# Refining a minibinder against a CENP-V/GFA domain-containing protein

The target is a CENP-V/GFA domain-containing protein from a Rhodospirillaceae bacterium.

Target sequence: MLEMHSGGCFCGAVRYSTKGQPARSAVCHCRYCQLRTGTAFGISVYFSEDQVTFNNSVCDTFSYNTESGNTATLSRCITCGTTVSWRISIEALSDLVGIAGGTFDPPTFWYDLGREAFTRSKADFCQIVAPESYEDSPIYNPVKRDDGHLKGGI

Starting binder: MSEEFKELLKVIKESAIKQIEEAKNPEEVLKIIQEAGMKLGKIFKEVDTFESHQAISEASQEIKKTYNKVKAKLEEEEAKQ

Predicted complex (target, then binder):
């Protein structure tokens, strides 16, 4: 049978389990990922819907549109605020579930990191070990301007 | 899945739904679903098969449906005041 991993939010009210390997994984340096996490980058681990099971009765959602015309809908624990998962309208990802890669129970980073994206917005102190590195994206055509100037409230 | 697990899950689900349906304001509904989430999260960690996690997920979705319906009703009632 496929290997299982579990994880969830800080307080334990939101839990999930996954089976098998993710379809995609990435570190993303874009401003949206920086804003949603409050850190230098986000870690996105994508699975097919049939690979993931959630206890998510206590999630609310936050949706936003990107300058490139995509919609992201974040799912976060209403008690502790941890963003655990999301859906995003980028065609290559639209039928996948995104998992926040730091929310897995130990061994937290069991998955292989496939790539680093949006290095055009990467903080100078970051050095990511990944087999592929992209200034923007390998899976869609974002607007060409540097997003490093984006402010909250976008 | 054991019969003890199935019964515990049923009790958690039915109790949460009943409490949500009896709630008088959005604050009460919020507290009820937060408590249910902690209970479901605890048993999610205590069982380790995908089948058992799927059963918890199904119960969670039933609770969430009731939560969304009652929350919307109570918020609409407050907006009229």

All structures and outcomes here are computed predictions, untested by experiment.

## Along the target's strands

Q: The first step is Phe44Trp, in the binder's helix 2. What does a larger aromatic ring do?

A: Predicted affinity rises. Phe44 lies against target Arg15, Tyr16, Ser17 and Asn55. Tryptophan keeps these contacts, reaches target Thr53 and Phe54, and forms a hydrogen bond with Ser17. Its broader ring and NH group probably suit this partly polar surface. Elsewhere, binder Ser57 gains a hydrogen bond to target Thr53, and binder Lys64 to the backbone of target Cys59. This design becomes the parent sequence, the baseline for further mutation.

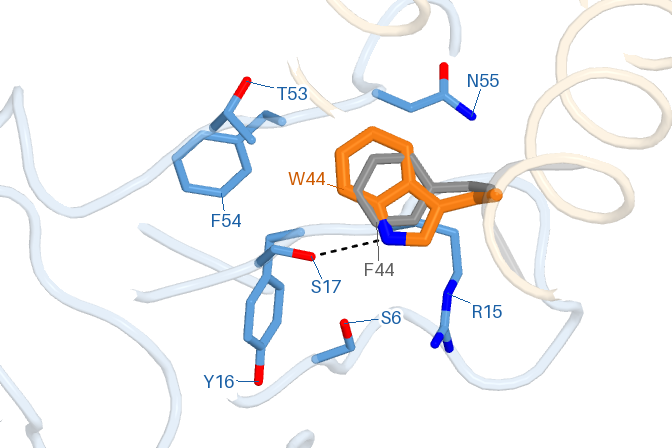
Phe44Trp, with the old side chain gray, the new one orange, and target residues including Ser17, Thr53 and Asn55 blue. These views use one predicted model apiece and draw its polar contacts as dashes; the text goes by what most predictions agree on, which may be fewer bonds.

Q: What happens when Gln54Glu adds a negative charge to binder helix 3?

A: Predicted binding is about the same, and the mutation is not kept. Both side chains rest against target Thr53, which suggests that their shared shape matters more to this contact than charge does.

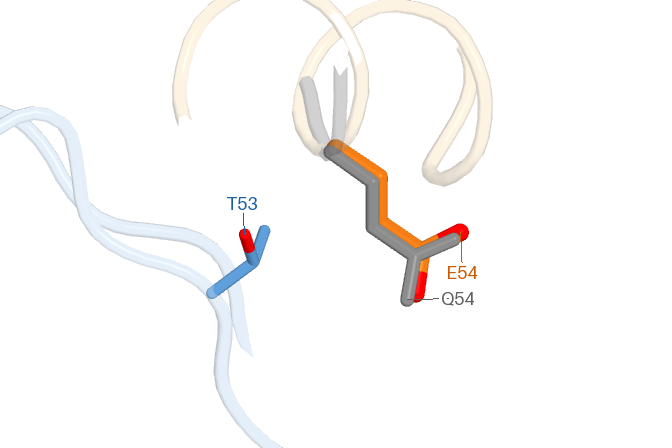
Gln54Glu beside target Thr53.

Q: Lys45Asp reverses a charge in binder helix 2. How does it fare?

A: Predicted affinity holds steady. Lys45 touches target Arg15, and aspartate turns that contact into a salt bridge, while binder Ser57 loses its hydrogen bond to target Thr53. That loss, or the cost of stripping water from the charges, may offset the attraction. The parent sequence keeps lysine.

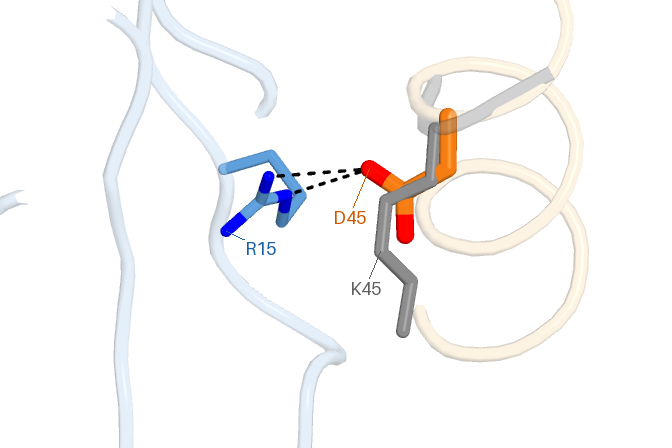
Lys45Asp beside target Arg15.

## Around the target's loop from Asn56 to Val58

Q: Ile33Tyr trades a branched side chain in binder helix 2 for an aromatic one. What follows?

A: The design is predicted to bind worse. Ile33 sits against target Ser57 and Val58. Tyrosine does too, adding a hydrogen bond to the Ser57 backbone and a contact with target Ile78. However, binder Leu30 loses touch with Ile78, and binder Lys64 loses its bond to target Cys59. The ring seems to gain contacts at the expense of existing ones, and isoleucine stays.

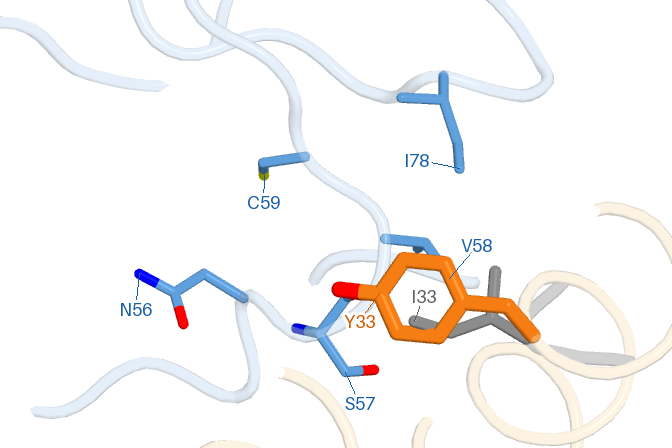
Ile33Tyr with target Ser57, Val58 and Ile78.

Q: What does Gly37Trp, a turn further along helix 2, do?

A: Predicted affinity falls sharply. Gly37 only grazes target Gly12, Ala13, Asn55, Ser57 and Val58. With tryptophan, the binder cannot be placed reliably on the target. Glycine, which is retained, probably lets the helix approach so closely that a bulky ring has no room.

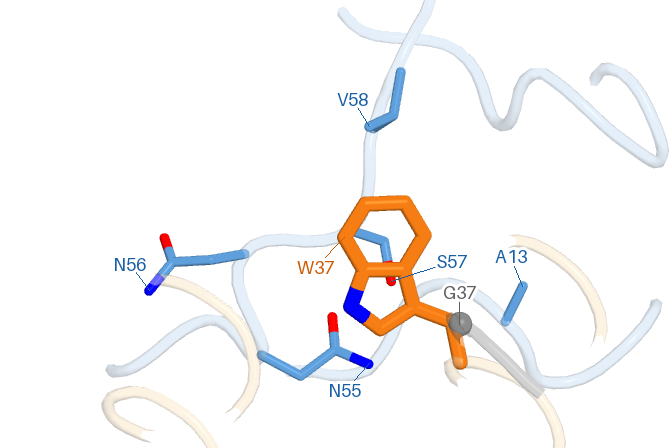
Gly37Trp near target Ala13, Asn55, Ser57 and Val58.

Q: How does the binder respond to Gln61His in helix 3?

A: Predicted binding is essentially unchanged. Gln61 forms a hydrogen bond with target Asn56, whereas histidine finds no lasting partner, so that bond appears to contribute little. The parent sequence stays as it is.

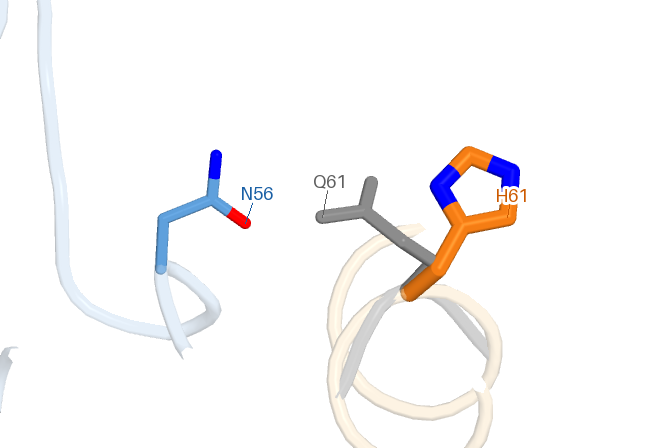
Gln61His beside target Asn56.

## Across the face of binder helices 2 and 3

Q: Phe50Gln replaces a ring in helix 3 with a polar amide. What is the effect?

A: The mutation is predicted to impair binding severely. Phe50 spans target Met4, Ser17, Thr18, Lys19, Gln51, Val52 and Thr53, but glutamine reaches only Met4. Binder Trp44 and His53 also lose interactions with target Ser17, and binder Leu40 with target Asn55. A broad ring seems to seat this part of the binder, and glutamine is discarded.

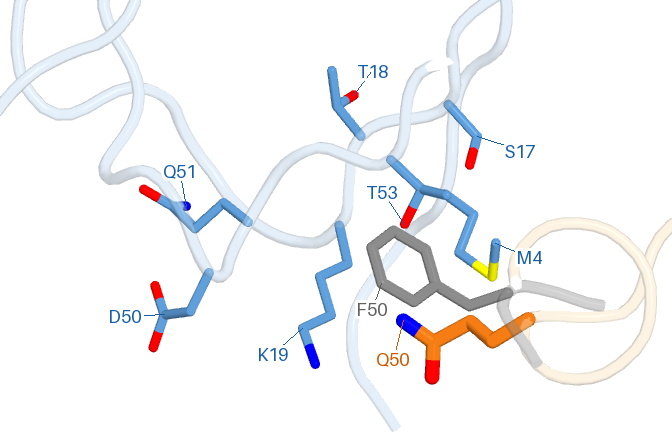
Phe50Gln with target Met4, Ser17, Lys19 and Thr53.

Q: What comes of Leu40Ser, which puts a small hydroxyl side chain in helix 2?

A: This design is predicted to bind much worse. Leu40 presses against target Asn55, and serine forms a hydrogen bond with it instead. That bond competes with water and probably cannot repay the loss of leucine's nonpolar bulk, even beside a polar partner. Leucine stays.

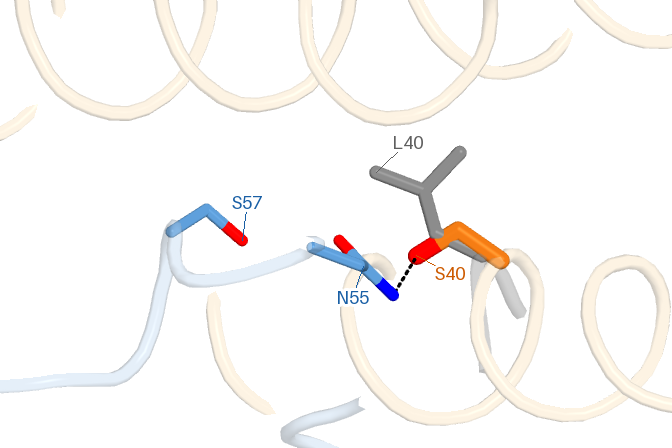
Leu40Ser with target Asn55 and Ser57.

Q: This step shortens a side chain in helix 2 with Leu30Ala. Does it matter?

A: Predicted affinity falls. Leu30 meets target Ile78, while alanine makes no consistent contact. Hydrogen bonds from binder Gln34 to target Thr79 and from binder Lys64 to target Cys59 also disappear. Leucine's hydrophobic reach likely steadies this edge of the interface, and it is retained.

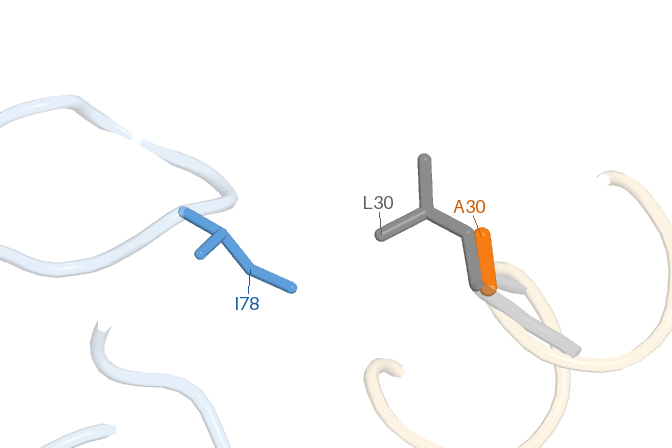
Leu30Ala beside target Ile78.

Q: Ser60His introduces an imidazole ring into helix 3. What results?

A: Predicted affinity drops steeply. Ser60 tucks against target Asn55 and Ser57. Histidine keeps those contacts, touches target Asn56 and forms a hydrogen bond with Asn55. Yet binder Leu40 loses contact with Asn55, and binder Gln34 and Trp44 lose their hydrogen bonds to target Thr79 and Ser17, respectively. The added bulk may wedge the surfaces apart. The mutation is dropped.

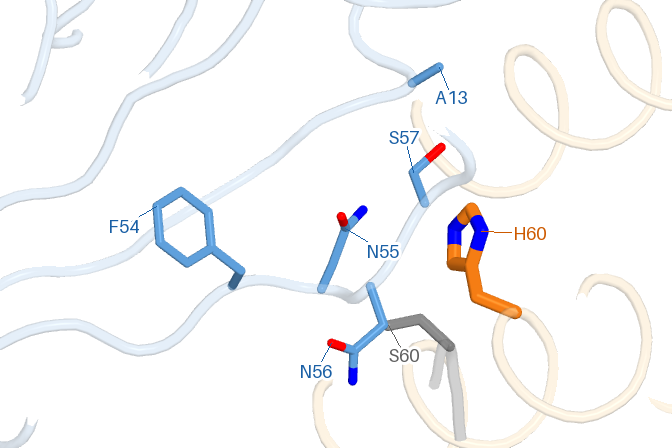
Ser60His with target Asn55, Asn56 and Ser57.

Q: What about Ser60Tyr at the same position?

A: It is also predicted to bind far worse. Serine's fit against target Asn55 and Ser57 gives way to a complex too uncertain to interpret. Together with histidine, this suggests that space here is tight. Serine remains.

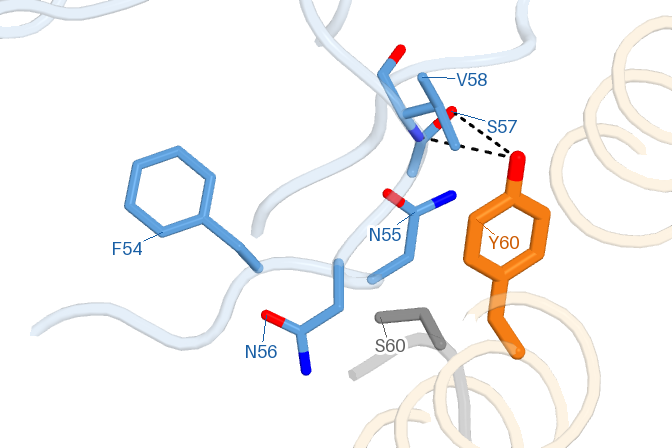
Ser60Tyr beside the target stretch from Phe54 to Val58.

Q: Trp44Thr places a short, polar side chain in helix 2. How does it compare?

A: A large loss of affinity is predicted. Tryptophan covers the target strands around Ser17 and Thr53, whereas threonine merely brushes target Asn55. Binder Ser60 gains a hydrogen bond to the backbone of target Ser57, but the binder's own Ser57 loses its bond to target Thr53. Threonine seems too small to span the strands, and the parent sequence keeps Trp44.

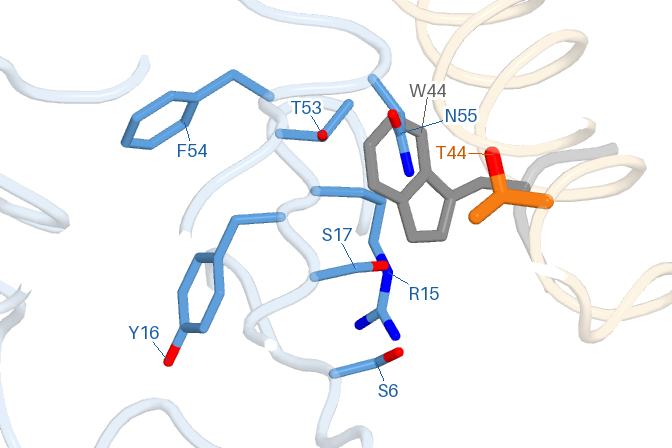
Trp44Thr with target Arg15, Ser17, Thr53 and Asn55.

Q: What happens when Lys64Ile makes a charged position in helix 3 hydrophobic?

A: The change is predicted to impair binding greatly. Both side chains touch target Ser57, but only lysine has an amino group to bond with the backbone of target Asn56 and Cys59. Binder Leu30, Ile33 and Gln34 lose contacts too, suggesting that lysine helps align the neighbouring helix. Lysine is kept.

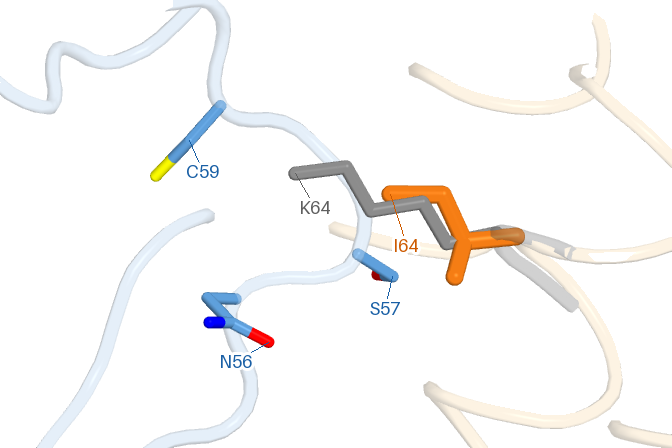
Lys64Ile with target Asn56, Ser57 and Cys59.

## Around the binder's turn from helix 2 to helix 3

Q: Phe50Trp enlarges the ring near the start of helix 3. What does this step bring?

A: The mutation is predicted to improve binding. Tryptophan touches the same target residues as phenylalanine: Met4, Ser17 to Lys19, and Gln51 to Thr53. The contacts alone therefore do not explain the gain, although the larger ring may cover the patch more fully. The parent sequence now carries both Trp44 and Trp50.

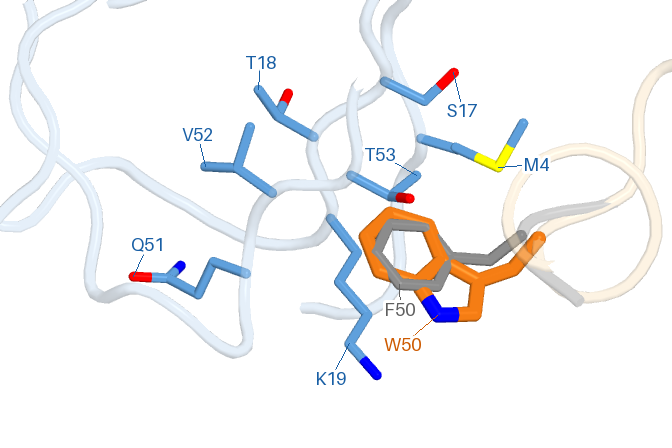
Phe50Trp with target Met4, Ser17 to Lys19, and Gln51 to Thr53.

Q: Asp48Gly removes a side chain from the loop between the helices. What is the outcome?

A: Predicted affinity falls a long way, and aspartate stays. Either residue only skims target Met4, and although binder Ile56 loses contact with target Asn55, the contacts hardly explain so large an effect. Glycine may loosen the loop that positions the helices.

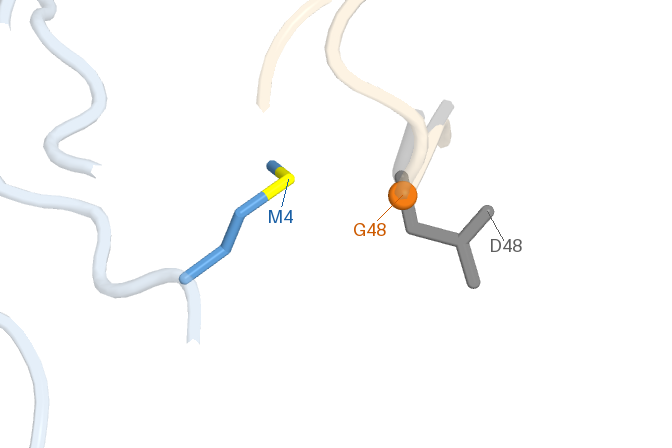
Asp48Gly near target Met4.

Q: Trp44Gln puts a flexible amide in helix 2. How does the design fare?

A: It is predicted to bind much worse. Glutamine touches target Arg15 and bonds to the backbone of target Tyr16, but gives up tryptophan's contacts with target Ser17, Thr53, Phe54 and Asn55. Binder Leu40 also parts from Asn55, and new contacts by binder His53 and Gln61 do not compensate. As with threonine, lost coverage is the likely cause, and tryptophan is retained.

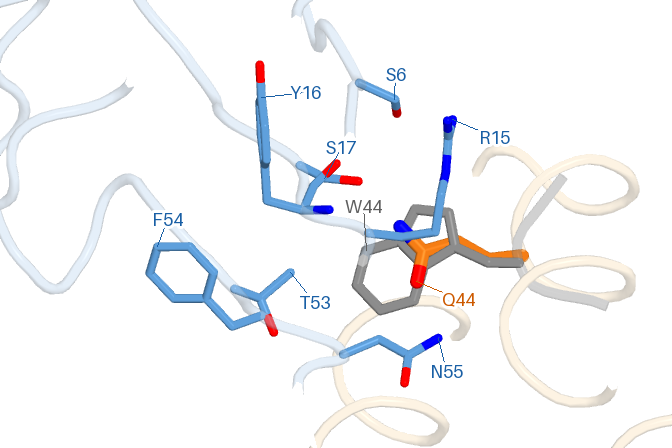
Trp44Gln with target Arg15, Tyr16, Ser17 and Asn55.

## The whole interface

The best design combines Phe44Trp and Phe50Trp. It is predicted to bind far better than the starting binder, and its interface is modelled with confidence.

Final binder: MSEEFKELLKVIKESAIKQIEEAKNPEEVLKIIQEAGMKLGKIWKEVDTWESHQAISEASQEIKKTYNKVKAKLEEEEAKQ

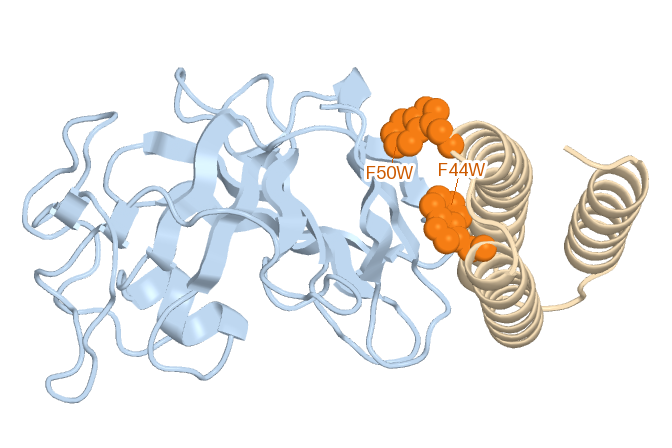
The final complex, with the target pale blue, the binder pale orange, and binder Trp44 and Trp50 as orange spheres.

The predictions favor large aromatic side chains at binder positions 44 and 50, lying across the target strands around Ser17 and Thr53, with tryptophan the best of those tried at each. They also favor aliphatic support from binder Leu40 on target Asn55, Leu30 on target Ile78, and Ile33 on target Ser57 and Val58. At binder position 64, they prefer lysine, which can donate hydrogen bonds to the target backbone.

Binder positions 45, 54 and 61 tolerate the polar replacements tried. The changes to avoid, according to the predictions, are bulky rings at binder positions 37 and 60, glycine at 48, and trading well-fitted hydrophobic contact for a new hydrogen bond.